# Fitting a minibinder to a Paenibacillus Sin domain protein

The surface our binder covers is a mostly helical stretch near the C-terminal end of the target sequence, where aromatic and aliphatic side chains lie among glutamates. The target is a Sin domain-containing protein from Paenibacillus, and the binder is a helical, 92-residue minibinder.

Target sequence: MIGKRIQKLRQKKRLSLSELASRAGVAKSYLSSIERNIQHNPSIEFLHKIAVVLSVDIHNLIREEGQCEVEYLEKEWVQLVREVRASGLSIDEVRSCLSQYNSHA

Starting binder: SLMLYIRIFRRIKRLARFYAKQGPKHMDRLKTLAVAFELIGRKVQREIEEAEAGKGKEKYSKKELKQLKKLAKKFKKGRKRLVKIIKKLQNQ

Here is the predicted structure of the unmutated complex.
Amino acid sequence: MIGKRIQKLRQKKRLSLSELASRAGVAKSYLSSIERNIQHNPSIEFLHKIAVVLSVDIHNLIREEGQCEVEYLEKEWVQLVREVRASGLSIDEVRSCLSQYNSHA
Amino acid sequence: SLMLYIRIFRRIKRLARFYAKQGPKHMDRLKTLAVAFELIGRKVQREIEEAEAGKGKEKYSKKELKQLKKLAKKFKKGRKRLVKIIKKLQNQ
């Protein structure tokens, strides 16, 4: 959740909600609603303002830890398929082994 | 090659550890990884047998063949351990 990510990074920097809102030039109530997951889809402009104050890449705000982990695992599965095929196993054997994984693409 | 099989083993092990930590949510992926252990283990065993029978002439040095035999055992043990984990998760 993006709001929880913002809260975690803000607390790591030892900034109050009010202080982050002030420095970012955003409404405190709006920031509060985002951090509490009442508002789920903040604007890109808002996210950029927050990212600057927190000294993080905006992609770190958009990608939650779970999403980064999912992307990592998808790359690991792709590499596994490549390696298994390079080993000389038949394509049918590879498909049988990995069919459950690839159905989610 | 020997290095390819080592990379495959390590990758299966990493993925299996990750999914096992999350309980039974990813049972289908754990089962797929157990099948991968078995399929690659069988391929490695076939290469050992071919090398010992002289079929794949000079594909592996004596040292590499010894390492390949150890790796074949690791695939077999890894599959057995993963199957035990799967059974344990199914009973919880």

At the outset, binder helix 1 runs along the target from Glu69 to Ser87, while helix 2 reaches from target Trp77 to Cys97. All structures and effects here come from computation, not from experiment. Each trial alters the template, meaning the best design so far, and is judged against it.

## Trial 1: A34V+A36L+I40M

In which direction does A34V+A36L+I40M move binding? Predicted binding improves, and this becomes the template.

On binder helix 2, alanines without steady partners give way to Val34, against target Tyr101, and Leu36, against target Leu80, Val84 and Val94. Binder Met40 keeps the isoleucine's contacts with target Val84 and Leu89. Covering more nonpolar surface probably helps, though this trial cannot divide the credit.

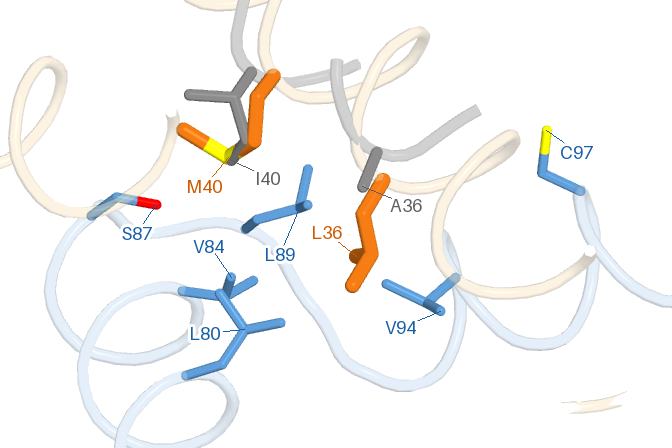
I40M and A36L near target Leu80, Val84, Leu89 and Val94, with old side chains gray, new ones orange and target residues blue. The close-ups each come from a single predicted structure, whose polar contacts are dashed; some don't hold up in repeat predictions, and the text doesn't count them.

## Trial 2: R7H+I8R+K31V

If we introduce R7H+I8R+K31V, should we expect a better binder? No, expect a steep decline.

In the template, binder Arg7 forms a salt bridge with target Glu83, Ile8 lies against target Glu83 and Val84, and Lys31 meets target Tyr101. The variant cannot be placed reliably, so we cannot say what replaces them.

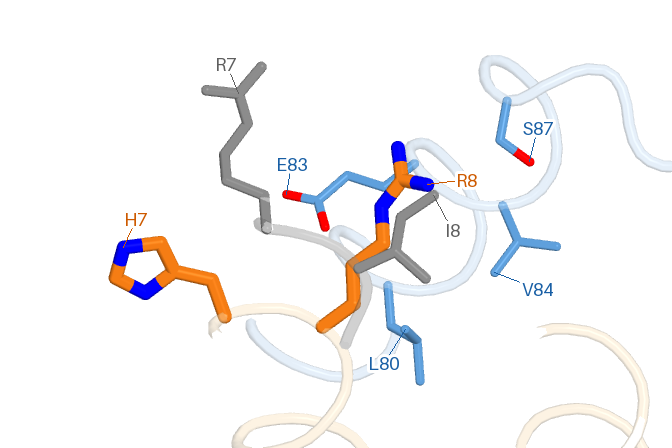
I8R and R7H near target Leu80, Glu83, Val84 and Ser87.

## Trial 3: I8R+R11S+K31W+L39W

How does binding shift, if at all, with I8R+R11S+K31W+L39W? It hardly shifts in the prediction, and the template stays.

Binder Ser11 hydrogen-bonds to target Glu76 but loses the arginine's salt bridges, while the new Arg8 pairs with target Glu83, perhaps compensating. Binder Trp31 adds target Leu98, and Trp39 moves from target Val94 and Cys97 toward the loop at Gly88. The whole binder repositions, and its Leu4 loses contact.

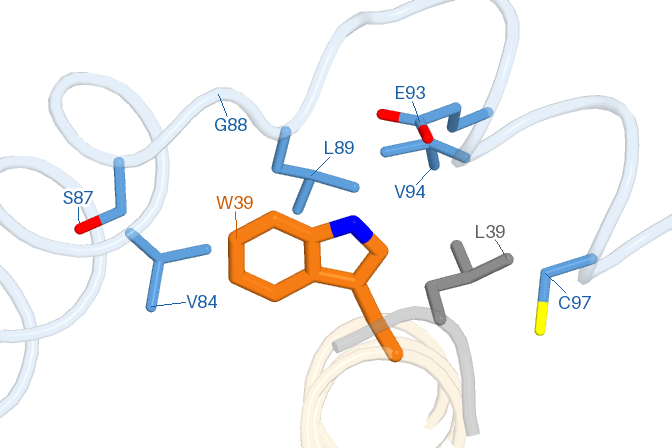
L39W near target Val84, Gly88, Leu89, Val94 and Cys97.

## Trial 4: K31T+L36V+L39M+K43T

How does K31T+L36V+L39M+K43T alter recognition of the target? Modelled recognition worsens.

On the binder, Thr31 lets go of target Tyr101, Val36 only grazes target Val84, and Thr43 loses lysine's hydrogen bond to the backbone of target Ser87. Binder Met39 trades target Val94 and Cys97 for Glu93. Helix 2 seems to lose reach in several places at once.

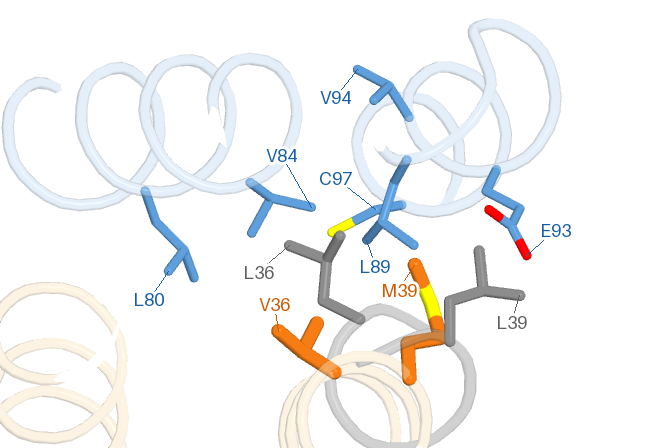
L39M and L36V near target Leu80, Val84, Leu89 and Val94.

## Trial 5: L39Y

Does L39Y compromise binding relative to the template? Yes, it is predicted to.

Binder Leu39 nestles among target Leu89, Val94 and Cys97, whereas tyrosine meets target Glu93 and Cys97. Nearby, binder Leu36 loses target Val84. The larger, more polar ring probably fits this nonpolar spot poorly and unsettles its neighbours.

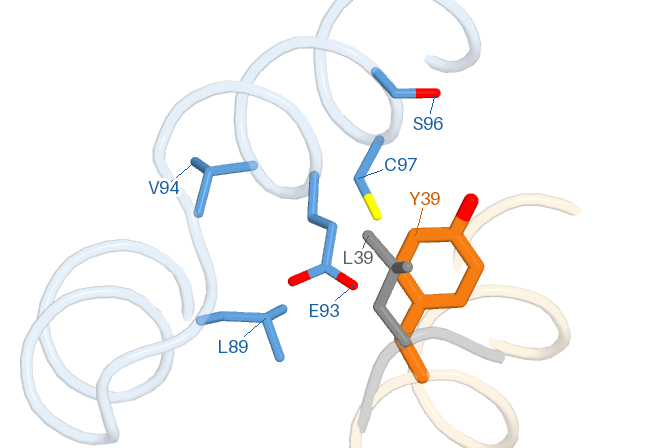
L39Y near target Leu89, Glu93, Val94 and Cys97.

## Trial 6: R11F

Which way does binding go with R11F? Computed binding deteriorates.

At binder position 11, on helix 1, phenylalanine still lies against target Glu76, Gln79 and Leu80, but cannot form arginine's salt bridges to target Glu76 and Glu83. Since this change stands alone, the lost charge is the likely cause.

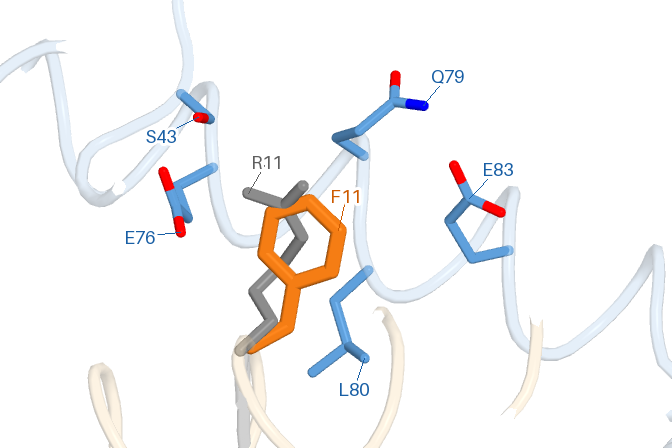
R11F near target Glu76, Gln79, Leu80 and Glu83, with the old binder laid onto the new pose.

## Trial 7: L4G+L15Y+Y19W+T32V

Should we expect improvement from L4G+L15Y+Y19W+T32V? No, expect a large decline.

Binder Leu15, Tyr19 and Thr32 surround target Trp77 in the template, and binder Leu4 covers target Glu83, Ala86 and Ser87. Bigger rings might crowd the tryptophan, and glycine can loosen a helix, but no trustworthy pose emerges to check either idea.

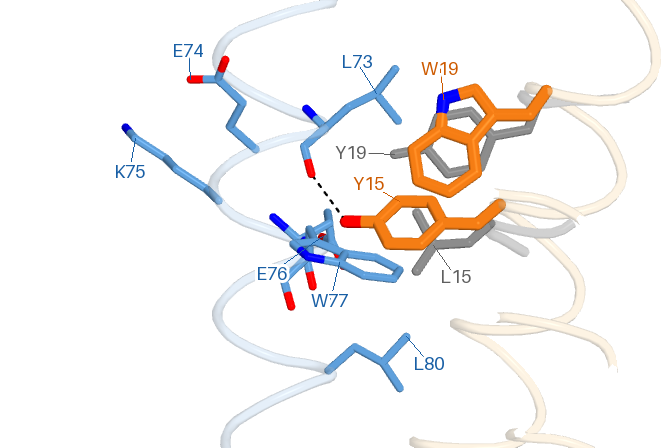
L15Y and Y19W near target Leu73, Glu76, Trp77 and Leu80.

## Trial 8: F18M

Can you tell how binding shifts with F18M? It shifts upward in the prediction, and the change joins the template.

On binder helix 1, Met18 keeps phenylalanine's contacts with target Tyr72 and Leu73 and also reaches target Glu69. A flexible chain may follow this helical surface more closely than a rigid ring.

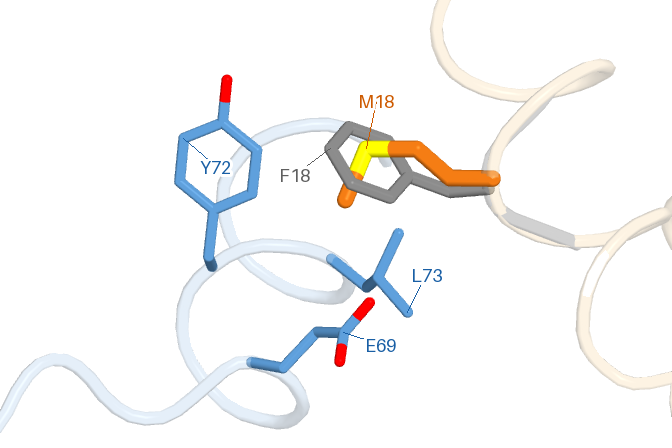
F18M near target Glu69, Tyr72 and Leu73, with the old binder laid onto the new pose.

## Trial 9: V35A+L36F+I86M

What does V35A+L36F+I86M do to recognition? Recognition is predicted to worsen.

Binder Ala35 gives up target Val94 and Leu98 while gaining Tyr101, and binder Phe36 also loses target Val94. On helix 3, Met86 finds no steady partner. Thinner packing around target Val94 may outweigh a new hydrogen bond from binder Glu38 to target Tyr101.

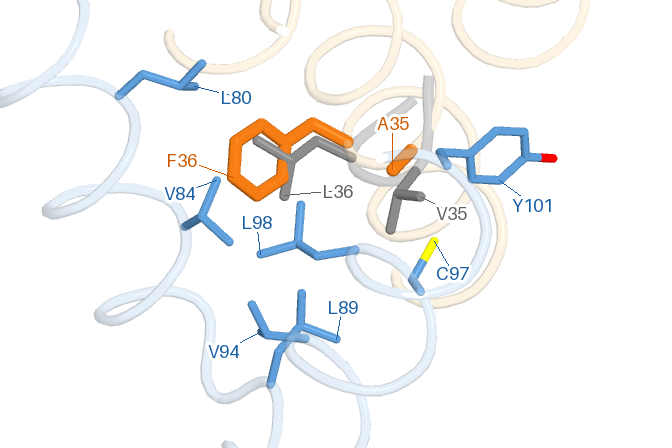
L36F and V35A near target Leu80, Val84, Val94 and Leu98.

## Trial 10: R11G+L15K+V35L

Is binding compromised by R11G+L15K+V35L? Yes, severely, according to the prediction.

The changes remove binder Arg11's salt bridges, put a charge where Leu15 meets target Trp77 and Leu80, and enlarge binder Val35 beside target Val94. Any could hurt, and without a dependable model of the complex the cause stays open.

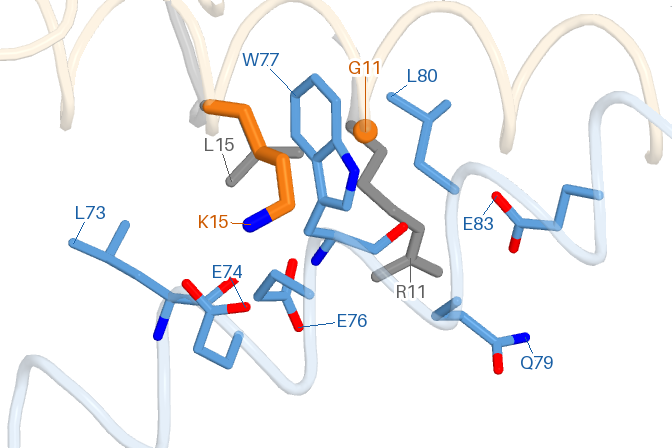
L15K and R11G near target Glu76, Trp77, Leu80 and Glu83, with the variant laid onto the earlier design's pose.

## Trial 11: R7A+Q22H+H26Y+I86D

In which direction does R7A+Q22H+H26Y+I86D take binding? Modelled binding improves, and all four changes enter the template.

Binder positions with little or no contact now engage: His22 hydrogen-bonds to target Glu69, Tyr26 rests on target Leu73, and Asp86 hydrogen-bonds to target Tyr101. Binder Ala7 gives up a salt bridge to target Glu83, which binder Arg11 still engages. Gains at the edges of the site plausibly outweigh that loss.

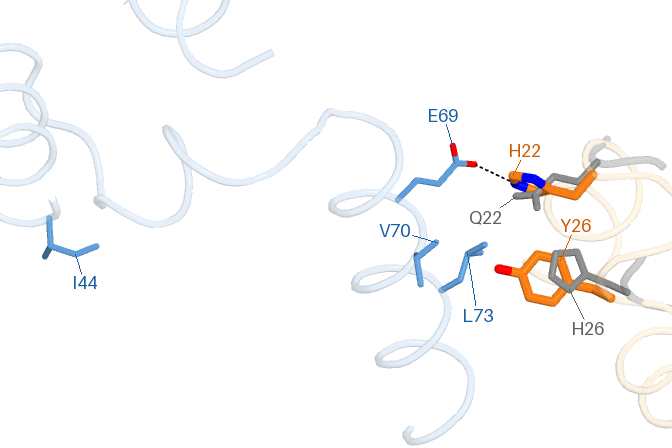
Q22H and H26Y near target Glu69, Val70 and Leu73.

## Trial 12: K88E

If we introduce K88E, should the binder improve? No, expect no meaningful change, so the template keeps lysine.

Neither side chain at this helix 3 position steadily touches the target, which probably explains why reversing the charge matters so little.

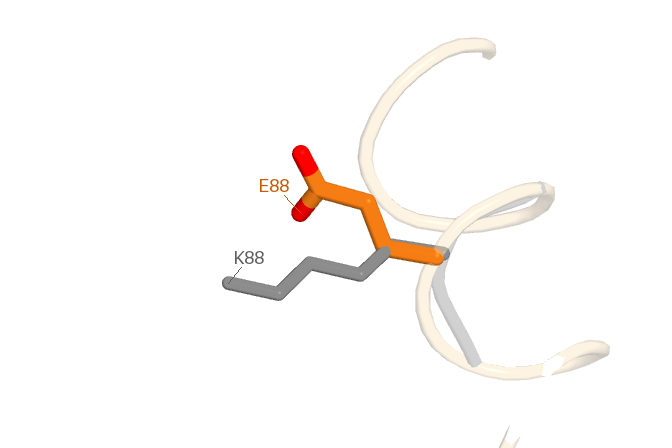
K88E, with no target residue close enough to be drawn.

## Trial 13: Y5Q+R11F+M18S

Where does binding shift, if anywhere, with Y5Q+R11F+M18S? The predicted shift is downward.

Binder Phe11 again forfeits the salt bridges, and Ser18 only brushes target Leu73, where methionine also covers target Glu69 and Tyr72. Binder Gln5 loses a faint contact with target Ser87. The result agrees with R11F alone, leaving the other changes' share uncertain.

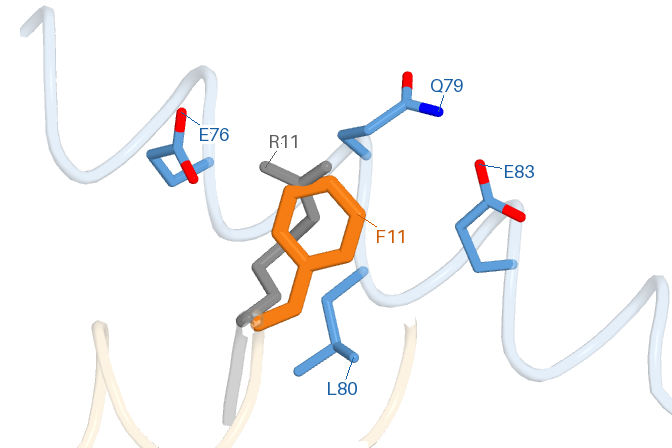
R11F near target Glu76, Gln79, Leu80 and Glu83.

## Trial 14: R11L+L15I+K31L

How does R11L+L15I+K31L affect recognition? Computed recognition worsens sharply.

No credible pose is found, so we can only reason from the template. Leucine cannot replace binder Arg11's charge, and a beta-branched residue at binder position 15 may sit poorly against target Trp77. Whether binder Leu31 still meets target Tyr101 is unknown.

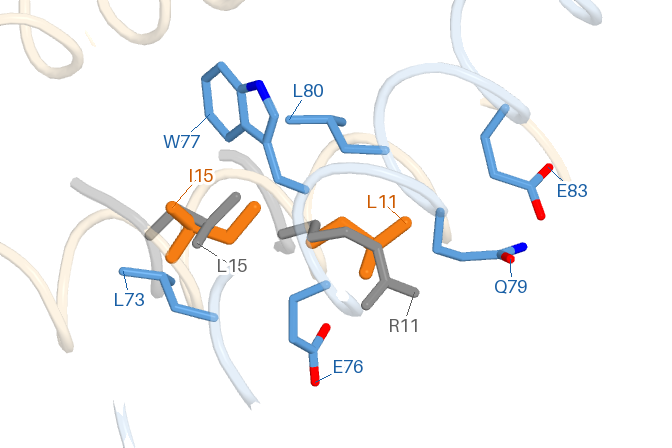
R11L and L15I near target Glu76, Trp77, Leu80 and Glu83.

## Trial 15: K31F+T32W+L39I+R79L

Does K31F+T32W+L39I+R79L compromise binding? Yes, the predicted loss is large.

Binder positions 31, 39 and 79 keep their partners, and Trp32 adds target Leu98 to Trp77. Meanwhile, binder Val35 and Leu36 both lose target Val94. Added bulk may prop helix 2 away, but the contacts do not fully explain so large a drop.

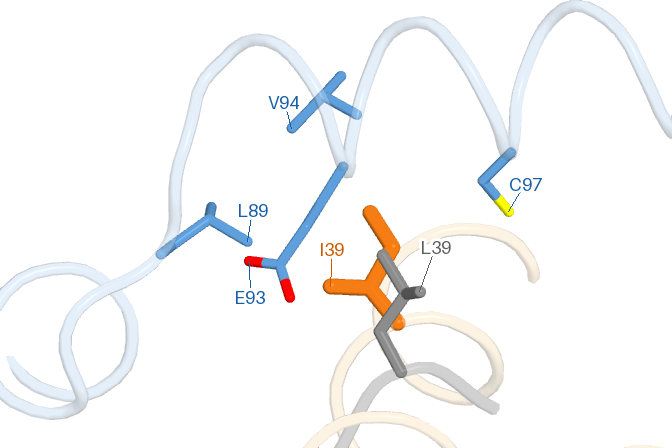
L39I near target Leu89, Glu93, Val94 and Cys97.

## Trial 16: A7D+E38Y+V83A

Which way does A7D+E38Y+V83A move binding? Neither way appreciably in the prediction, and the template stays.

Binder Asp7 brings a like charge near target Glu83, and binder Ala83 nearly loses valine's contact with target Tyr101. Binder Tyr38, however, settles against target Cys97, which glutamate only skims. These effects may cancel, or each may be small.

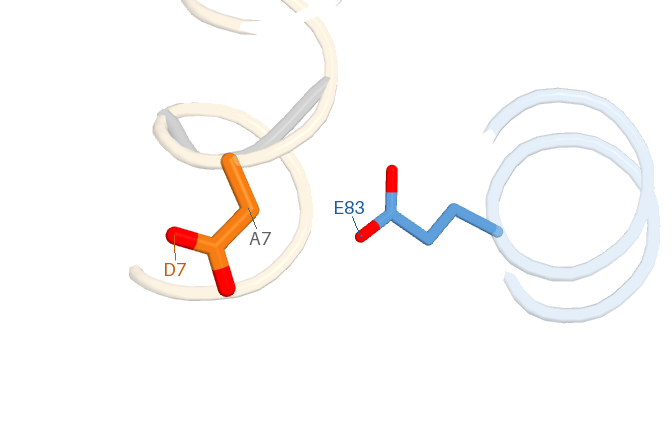
A7D beside target Glu83.

## Trial 17: A20L+Y26H+V34P+V35A

Would A20L+Y26H+V34P+V35A give a better binder? No, expect a much poorer one.

Binder Leu20 stays off the interface and His26 retains target Leu73. Binder Pro34 loses target Tyr101, and Ala35 loses target Val94 and Leu98. Binder Tyr19, Thr32 and Leu33 all leave target Trp77, a spread of damage that could reflect proline distorting helix 2.

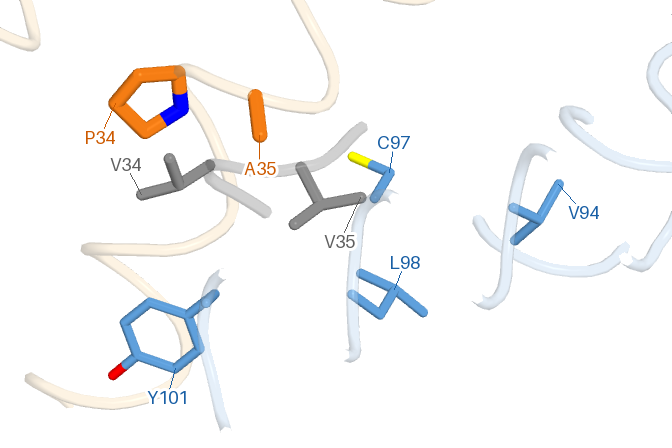
V35A and V34P near target Val94, Cys97, Leu98 and Tyr101.

## Trial 18: Y19M

How, if at all, does binding shift with Y19M? Predicted binding stays about level, and the template keeps tyrosine.

Binder Met19 holds target Trp77 but releases Leu73, which binder Leu15 picks up. That handover may cushion the change, even though binder His22 loses its hydrogen bond and Leu36 leaves target Val94.

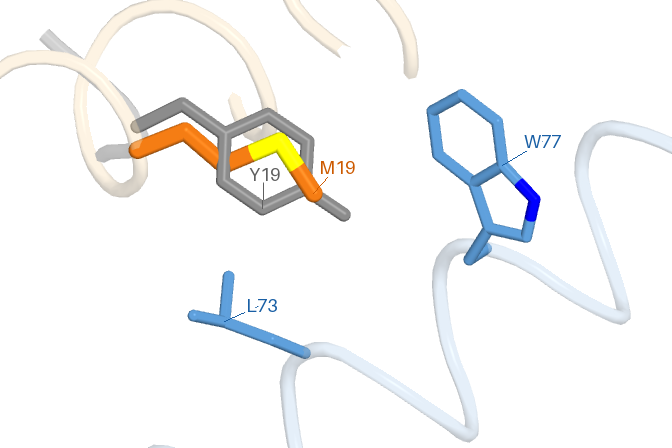
Y19M near target Leu73 and Trp77.

## Trial 19: V34A

How does V34A alter the way the binder recognises the target? Modelled recognition worsens, so valine stays.

Binder Ala34 scarcely reaches target Tyr101, and neighbouring Val35 trades target Val94 for that ring. This reversal isolates a change from the first trial, suggesting that valine's extra bulk contributes in its own right.

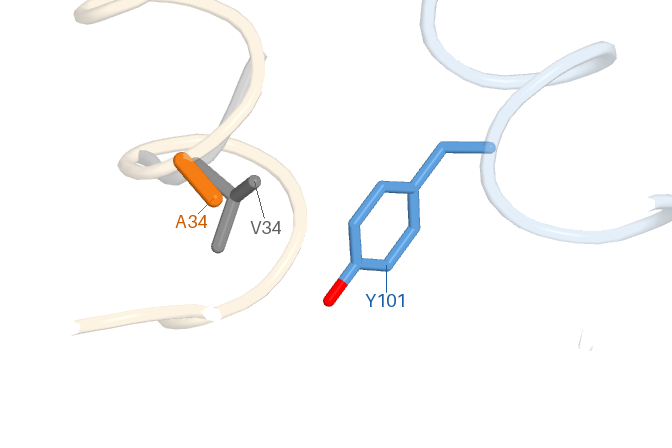
V34A beside target Tyr101.

## What this target wants from a binder

The best design comes from trial 11 and carries R7A+F18M+Q22H+H26Y+A34V+A36L+I40M+I86D. It is predicted to bind far better than the start, with a confidently modelled interface.

Final binder: SLMLYIAIFRRIKRLARMYAKHGPKYMDRLKTLVVLFELMGRKVQREIEEAEAGKGKEKYSKKELKQLKKLAKKFKKGRKRLVKIDKKLQNQ

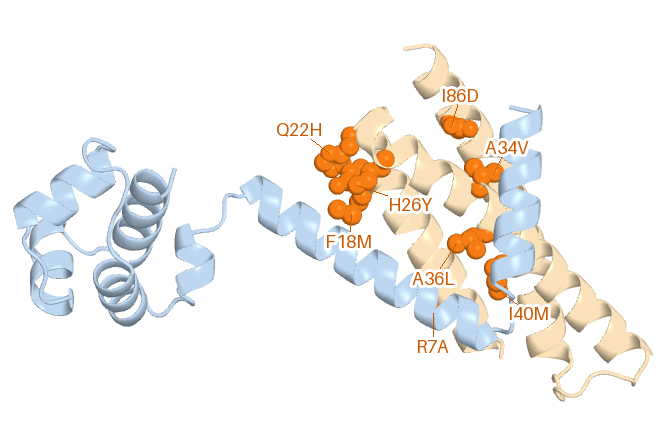
The whole final complex, with the target pale blue, the binder pale orange and side chains that differ from the start as orange spheres.

On binder helix 1, the predictions favor arginine at position 11, whose chain lies along target Leu80 while its charge meets target Glu76 and Glu83. Its loss is tolerated only in a variant that supplies another arginine nearby. They also favor keeping binder Leu15 against target Trp77 and Leu80, although it is never changed alone, and a flexible methionine at position 18. Binder position 19 accepts tyrosine or methionine.

On helix 2, they favor moderately sized aliphatic side chains: binder Val34 against target Tyr101, and binder Val35, Leu36 and Leu39 across the patch formed by target Leu80, Val84, Leu89, Val94, Cys97 and Leu98. At the edges, binder His22, Tyr26 and Asp86 are favored as a group, reaching target Glu69, Leu73 and Tyr101.

The predictions argue against uncompensated loss of charge at binder position 11, tyrosine at 39 and alanine at 34. Less directly, since the evidence comes from combined changes, they discourage shrinking positions 35 and 36, putting proline in helix 2 and crowding target Trp77 with larger rings.